# Nanobody substitutions against a DAGKc domain, variant by variant

The target is a DAGKc domain-containing protein from *Sphingomonas* sp.; the chain used here may be only one domain of it. The family is named for the catalytic domain of diacylglycerol kinases, which phosphorylate the lipid diacylglycerol.

Target sequence: MSKVQRVALLSNPQSAGSIAELPRIRAFCAEHPHVFHYEVEEAGQVGAAMRSIARIRPALLAINGGKTTVEAALTELARLSPVLPPVAVIADGKVDALRRLLERAA

The binder is a nanobody (VHH), a single antibody domain that binds mainly through three loops, CDR1 to CDR3. Its residues are numbered sequentially along the chain, not by an antibody scheme.

Starting nanobody: EVQLAESGGGLVEPGGSLRLSCAASGRTLGITLVGWGRQAPGKQRELVATIVNEDMTFYVDSVKGRFTISRDNAKNTVYLQMNSLKPEDTAVYYCNANYRTRGGRWEVSWGQGTQVTVSS

The two are predicted to dock like this:
């Protein structure tokens, strides 16, 4: 059986579209137990979320959020580790983008 | 899988400028982040500048307003324009890339580094 990499997903949806998509993201994460979903409601909460994420040592940090969220996450990550883990951003907060990001190569 | 080769380092006077280049080669399913880090003597490597998803840029506070990261996708090359250089910018500069391997795994590659020395 293939080894499944832990994925951390940080969500801070700010647009009406990405907020509306959040329930589908949650359902996807519930069906994929290797995806650890951290939700925040504002940029000020990103620091605490990133400290929790760092403790699980994920193979990928996926970010569902805009530029401000990405900047906050990278800022905290740089403080926590001299070596960046792989990072990717989910386009428009869409569940299909998350699925494609986690899809294994054939 | 991805090989990175830096160039453009050198000796420069305080207040001067340098432009670093990082050429990427190798096959991937996609590169999601490129950036520059640096390591000064006796210190740990620190992040300097990144581009996420082709157009989101991030800079460490000590270089904001002085350094600019950019990329040329046709040449598969990332640049760091460094202006108003200070002695504390002296370090080995490394480029990095986050990418998905052909096997589907997520990896980070770093180059071998290019020395930047800012001195009178």
């Amino acid at each position: 059986m293939s080894k499944v990499q832990r994925v951390a997903l940080l969500s801070n949806p700010q647009s009406a579209g990405s907020i509306a998509e959040l329930p589908r993201i949650r359902a996807f994460c519930a069906e994929h137990p290797h995806v650890f979903h951290y939700e925040v409601e504002e940029a000020g909460q990103v620091g605490a979320a990133m400290r929790s994420i760092a403790r699980i040592r994920p193979a990928l940090l996926a970010i569902n959020g805009g530029k401000t969220t990405v900047e906050a996450a990278l800022t905290e990550l740089a403080r926590l580790s001299p070596v960046l883990p792989p990072v990717a951003v989910i386009a428009d907060g869409k569940v299909d983008a998350l699925r494609r990001l986690l899809e294994r190569a054939a | 899988e991805v090989q990175l080769a830096e160039s453009g380092g050198g000796l420069v006077e305080p207040g001067g400028s340098l432009r670093l280049s990082c050429a990427a080669s190798g096959r991937t399913l996609g590169i999601t982040l490129v950036g520059w880090g640096r390591q000064a003597p006796g210190k740990q490597r620190e992040l300097v500048a990144t581009i996420v998803n082709e157009d989101m840029t991030f800079y460490v506070d000590s270089v904001k307003g002085r350094f600019t990261i950019s990329r040329d996708n046709a040449k598969n090359t990332v640049y760091l324009q460094m202006n108003s250089l200070k002695p504390e910018d002296t370090a080995v500069y490394y480029c990095n890339a986050n990418y998905r391997t052909r096997g589907g795994r997520w990896e980070v590659s770093w180059g071998q580094g290019t020395q930047v020395t800012v001195s009178s």

The site on the target is mostly greasy. One helix offers V70, L74 and A78, with K67 and E71 adding charge. Beside it lie strand residues V87 to V89 and a proline-rich loop, P82 to P86. The C-terminal stretch, R100 to R104, is more polar.

In the starting design, the binder's CDR2 covered the helix through M56 and F58, while N53 hydrogen-bonded to the backbone of target V89. In CDR3, N98, W106 and V108 met target P86, and R100 hydrogen-bonded to the backbone of target L101 and E103.

All structures and outcomes here are computed: each effect is a structure prediction model's judgment of the interface, with no experiment behind it. Whether any of these designs really binds is unknown. Each variant is compared with the incumbent, the best design so far.

## 1. F58K, E107L, V108L

The substitutions F58K in CDR2 and E107L and V108L in CDR3 were together predicted to diminish binding strongly, so the incumbent stayed. F58 had rested on target L74 and T75, V108 had sat against P86, and E107 had only grazed P86. The model could not place the variant reliably, so its new contacts cannot be read. A likely contributor is K58, which brings a positive charge to a spot where an aromatic ring had met leucine.

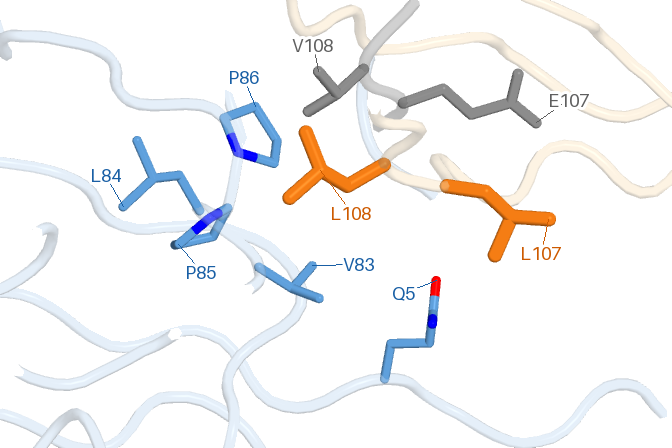
Close-up of V108L and E107L near target P85 and P86, with old side chains in gray, new ones in orange and target residues in blue. Dashes in these pictures mark polar contacts in a single prediction; some don't hold up in repeat predictions, and the text doesn't count them.

## 2. V52E, N53L

With V52E and N53L, both in CDR2, predicted affinity decreased plainly, and the incumbent was kept. N53 had hydrogen-bonded through its side chain to the backbone of target V89; L53 held no lasting contact. E52 still brushed V89 but lost V52's light touch on L74. Leucine has no polar group to replace asparagine's hydrogen bond, which probably accounts for part of the loss.

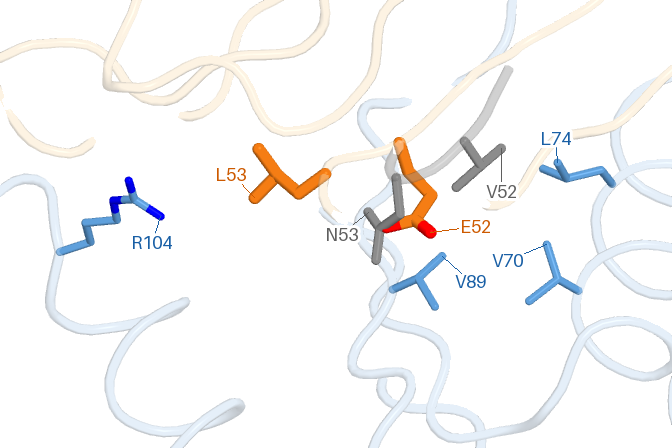
Close-up of V52E and N53L near target L74 and V89.

## 3. G103Y, G104P, V108E

G103Y, G104P and V108E, all in CDR3, were computed to be highly unfavorable as a set, leaving the incumbent in place. Neither glycine had done much at the interface, G104 just reaching target A105, whereas V108 had lain against P86. The predicted complex was too uncertain to show what replaced these contacts. E108 may have hurt by setting a negative charge against nonpolar proline, though the other two changes cannot be ruled out.

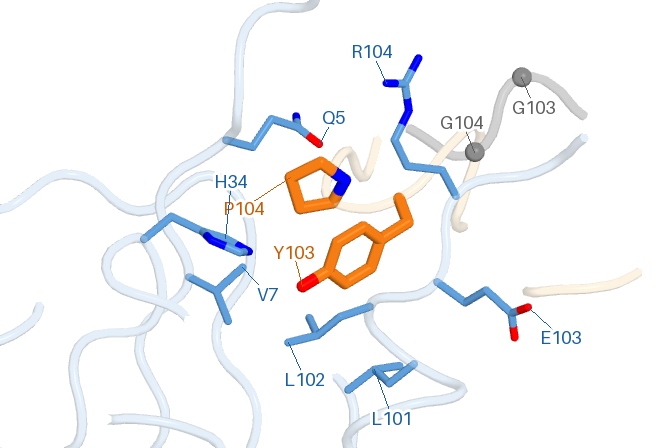
Close-up of G103Y and G104P near target L102, E103 and R104, with the variant laid onto the earlier design's pose.

## 4. F58Y, N98F, R102W

The variant carrying F58Y in CDR2 plus N98F and R102W in CDR3 was predicted to bind much worse, and the incumbent stood. F58 had covered target L74 and T75, N98 had touched P86, and R102 had made no steady contact. No trustworthy arrangement emerged for the new side chains. Y58 keeps the aromatic ring but adds a polar hydroxyl, perhaps unwelcome beside L74; the much larger F98 is an equally plausible culprit.

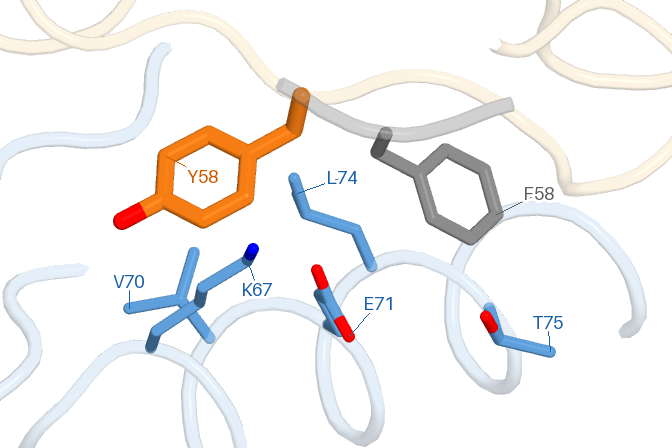
Close-up of F58Y near target V70, L74 and T75.

## 5. F58T, N98I, V108M

F58T, N98I and V108M removed three of the incumbent's contact residues at once, and predicted affinity decreased sharply; the incumbent was retained. The originals had met L74 and T75 (F58) and P86 (N98 and V108) on the target. Again the model gave no dependable placement. Threonine is smaller than phenylalanine and has no ring, so it probably covered the helix less well, but the three effects cannot be separated.

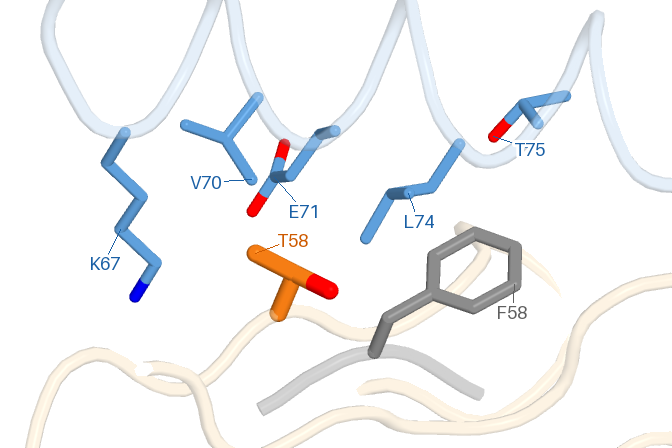
Close-up of F58T near target V70, L74 and T75.

## 6. R100I, G103Y, W106M

The CDR3 substitutions R100I, G103Y and W106M were predicted to bind worse, by a plain margin, so nothing was carried forward. R100 gave up its hydrogen bonds to the backbone of target L101 and E103, and I100 settled against R104 instead. M106 kept L60 and P86 but exchanged L101 for A105, while Y103 found no steady partner. The whole pose shifted, with L47 and F58 gaining contacts on the helix. Losing tryptophan's broad aromatic surface may explain much of the drop.

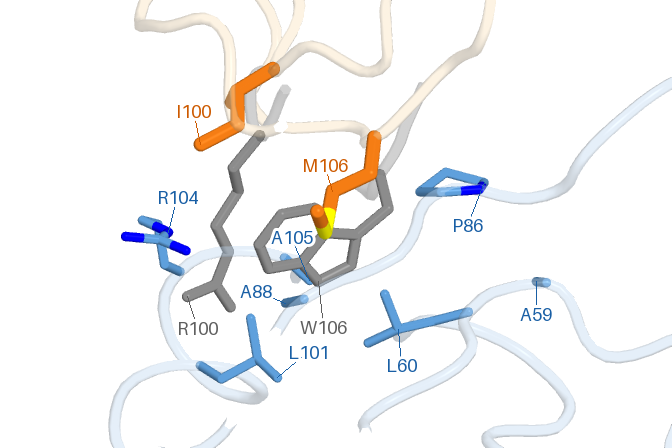
Close-up of W106M and R100I near target L60, P86, L101 and R104.

## 7. L33F, N98F, G104P

L33F in CDR1, joined by N98F and G104P in CDR3, was computed to be strongly unfavorable, and the incumbent remained. L33 had lightly touched target V87, N98 had contacted P86, and G104 had skimmed A105. The variant's pose was not reliable enough to interpret. Two large aromatic rings in place of smaller side chains may have crowded the V87 and P86 region, although G104P could also have contributed.

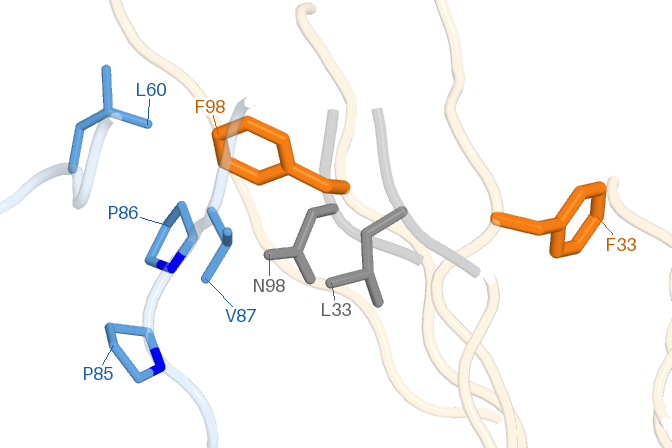
Close-up of N98F and L33F near target P86 and V87, with the variant laid onto the earlier design's pose.

## 8. T57Y, G104Y

T57Y in CDR2 and G104Y in CDR3 left predicted affinity essentially unchanged, so the incumbent was not replaced. Y57 merely grazed K67 and E71 on the target, while Y104 gained real contact with V4, E103 and R104. N98 also picked up a hydrogen bond to the backbone of V87. Against that, F58 lost T75 and R100 lost its hydrogen bond to L101's backbone. The gains and losses seem to have offset each other.

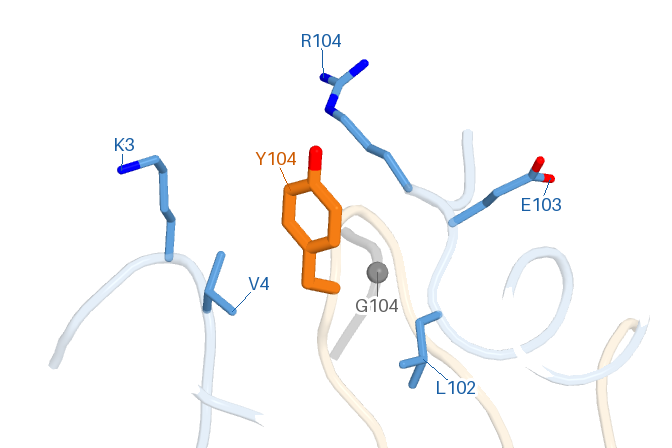
Close-up of G104Y near target V4, E103 and R104, with the old binder laid onto the new pose.

## 9. D55G, T57L

The CDR2 substitutions D55G and T57L were together predicted to boost binding, and this variant became the incumbent. Neither position changed its own contacts much: residue 55 still had no steady partner, and L57 only brushed target K67, as T57 had. The differences lay nearby, where F58 added contact with E71 and N98 gained a hydrogen bond to V87's backbone. Those additions may underlie the improvement, but which substitution prompted them is unclear.

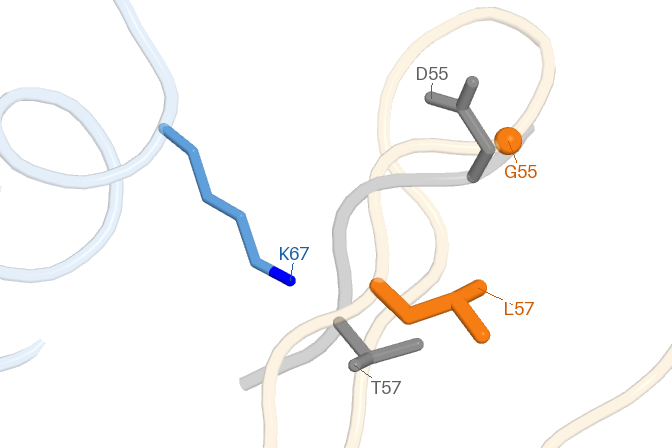
Close-up of T57L and D55G near target K67.

## 10. V52I, E54D

V52I and E54D, again in CDR2, were predicted to diminish binding, and the incumbent held. V52 had sat against target V89; I52 spread into faint contacts with V70, L74, V87 and V89. D54, unlike E54, reached V89. On paper that looks like a fair exchange, so the contacts do not explain the loss.

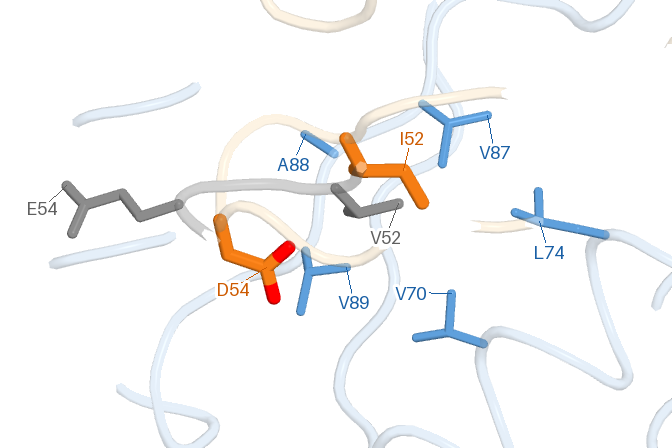
Close-up of V52I and E54D near target V70, L74, V87 and V89.

## 11. E54D, M56T

When E54D was paired with M56T, predicted affinity increased, and the variant was carried forward as the incumbent. D54 touched target V89, where E54 had made no steady contact. T56 kept V70 but released K67. W106 gained a hydrogen bond from its backbone to Q5, while V52 let go of V89 and F58 of E71. Threonine's smaller size may suit the spot beside V70, though E54D was present too.

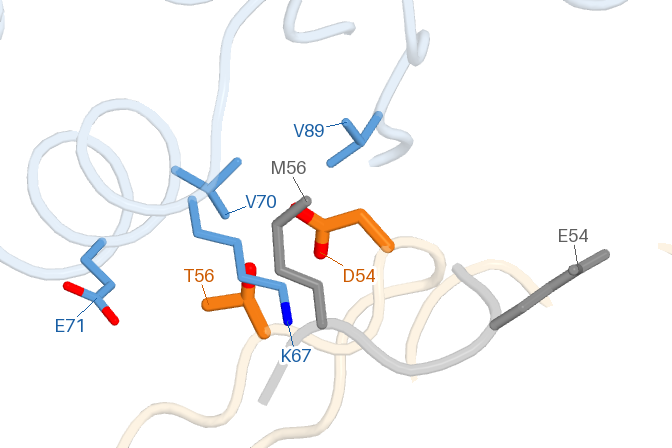
Close-up of M56T and E54D near target K67, V70 and V89.

## 12. G55D, T56M, G103S

G55D and T56M, which restored two starting residues in CDR2, were combined with G103S in CDR3, and the set was predicted to bind much worse. The incumbent stayed. M56 lost T56's contact with target V70 and only grazed V89, D55 had no steady partner, and D54 came away from V89. S103 still just touched R104. Weaker cover over V70 and V89 is a reasonable explanation, with the blame shared among the three.

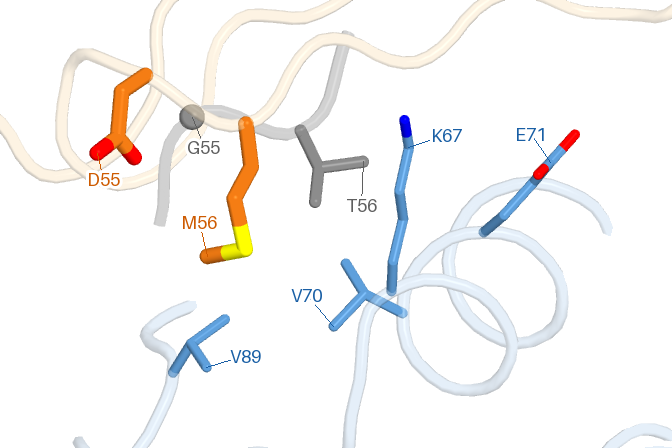
Close-up of T56M and G55D near target K67, V70 and V89.

## 13. V34I, T101S, G103S

V34I in CDR1, with T101S and G103S in CDR3, was computed to be favorable, and the variant became the incumbent. Residues 34 and 101 had no steady target contact before or after, and S103 lost the slight touch on target R104 that G103 had made. The contacts therefore offer no explanation for the gain. All three changes are small, and any effect may be indirect, within the nanobody itself.

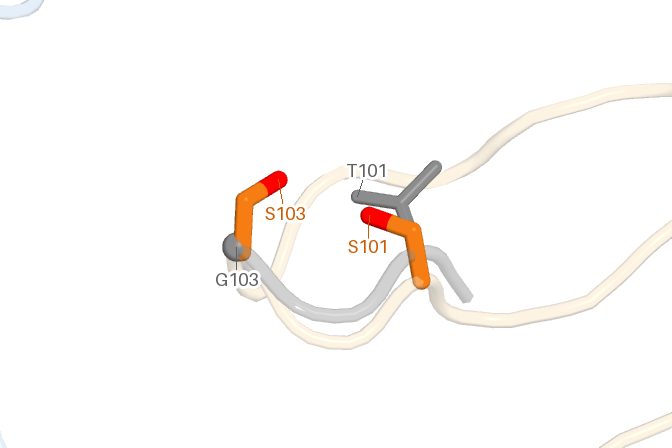
Close-up of G103S and T101S, with no target residue close enough to be drawn.

## 14. N98I, G104R

N98I and G104R in CDR3 were predicted to diminish binding greatly, and the incumbent was unchanged. N98 had touched target P86 and hydrogen-bonded to V87's backbone, while G104 had only brushed Q5. The modelled interface lost its definition, so neither new side chain can be assigned a partner. Isoleucine's extra bulk near P86 is one possible cause; the long, charged R104 is another.

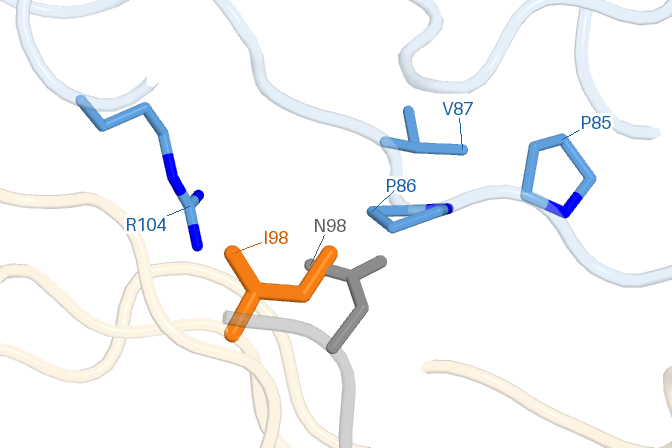
Close-up of N98I near target P86 and V87.

## 15. L33D, T56D, R100T

For L33D, T56D and R100T, one in each CDR, predicted affinity decreased heavily, and the incumbent was kept. L33 had been in contact with target V87 and T56 with V70, while R100 had hydrogen-bonded to the backbone of L102 and E103. The model no longer gave a clear pose. Two new negative charges facing valines probably fit this greasy surface poorly, though R100T may have added to the damage.

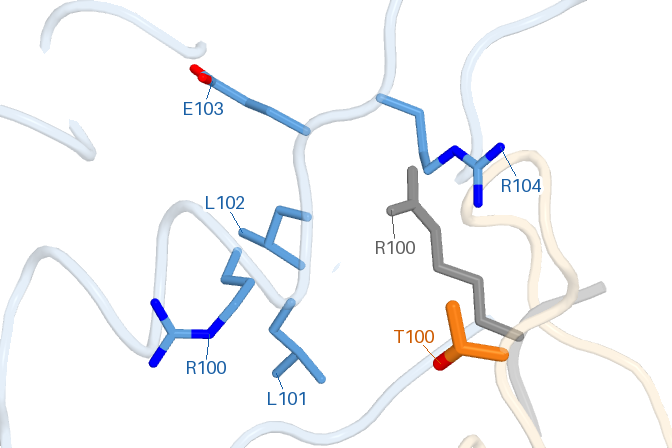
Close-up of R100T near target L102, E103 and R104, with the variant laid onto the earlier design's pose.

## 16. V52I, N98A, R100L

V52I in CDR2, together with N98A and R100L in CDR3, was predicted to bind better, and the variant became the incumbent. I52 moved from target V70 to L74 and V87. A98 kept P86 but gave up the hydrogen bond to V87's backbone. L100 lost R100's hydrogen bonds and only lightly touched R100, L101 and E103 on the target, while L33 gained L84. Nonpolar side chains of modest size may suit this surface well enough to outweigh the lost hydrogen bonds.

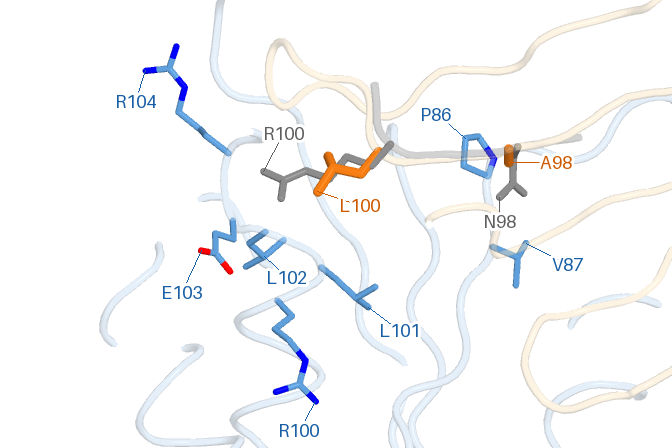
Close-up of R100L and N98A near target P86, V87, L102 and E103.

## 17. T32S, G104D

T32S in CDR1 and G104D in CDR3 made next to no difference to predicted affinity, so the incumbent was not displaced. S32 preserved T32's hydrogen bond to the backbone of target V87 and its contact with A88, as expected from a shared hydroxyl. D104 gained a hydrogen bond to R104's backbone and L100 gained contact with E103, but L33 lost L84. These shifts appear to have roughly cancelled.

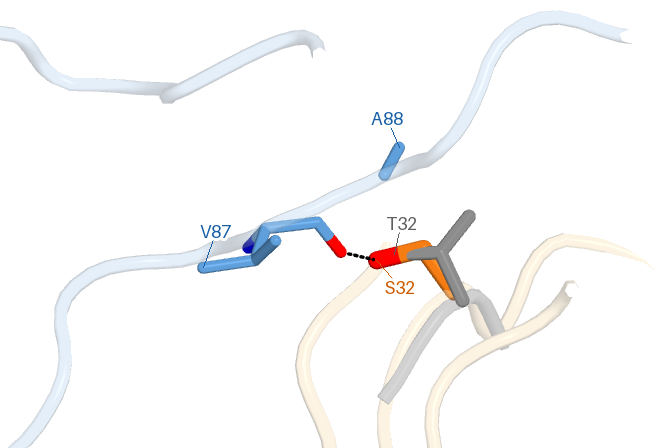
Close-up of T32S near target V87 and A88.

## The best design and its interface

The variant from section 16 finished as the overall best, and was predicted to bind far better than the starting nanobody, with a confidently modelled interface.

Final nanobody: EVQLAESGGGLVEPGGSLRLSCAASGRTLGITLIGWGRQAPGKQRELVATIINDGTLFYVDSVKGRFTISRDNAKNTVYLQMNSLKPEDTAVYYCNAAYLSRSGRWEVSWGQGTQVTVSS

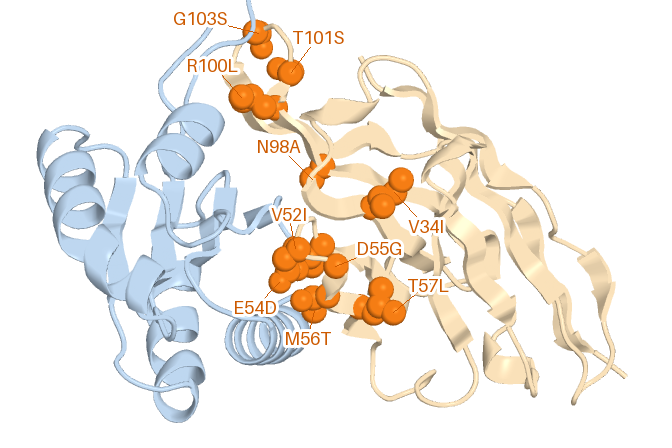
The whole final complex, with the target in pale blue, the binder in pale orange and the side chains that differ from the start as orange spheres.

## What this target wants from a binder

The predictions favor a mostly nonpolar binder surface with a few well-placed hydrogen bonds. At position 58, phenylalanine covers target L74, T75 and A78; lysine, tyrosine and threonine all accompanied large losses, though never alone. W106 spans L60, P86 and L101, and its one replacement, methionine, came with a loss. Keeping V108 against P86 also looks prudent, since leucine, glutamate and methionine each appeared in much weaker variants.

Position 98 seems to want something small: alanine appeared in the best design, while phenylalanine and isoleucine came only with large losses. Leucine at 33 sits against target L84 and V87, and its replacements, phenylalanine and aspartate, appeared only in much weaker variants. For hydrogen bonds, N53 to V89's backbone and a hydroxyl at 32 to V87's backbone are worth keeping.

Other positions depend on their partners. I52 and D54 lost together, yet each later featured in a gain. T56 looks better than methionine or aspartate beside V70. Leucine at 100 was part of a gain, whereas isoleucine and threonine were part of losses. Position 104 tolerated tyrosine and aspartate, but proline and arginine accompanied large drops.

The main things to avoid are charge against the greasy patches and bulk near P86. Because every variant combined substitutions, these are leanings to test one change at a time, not settled rules.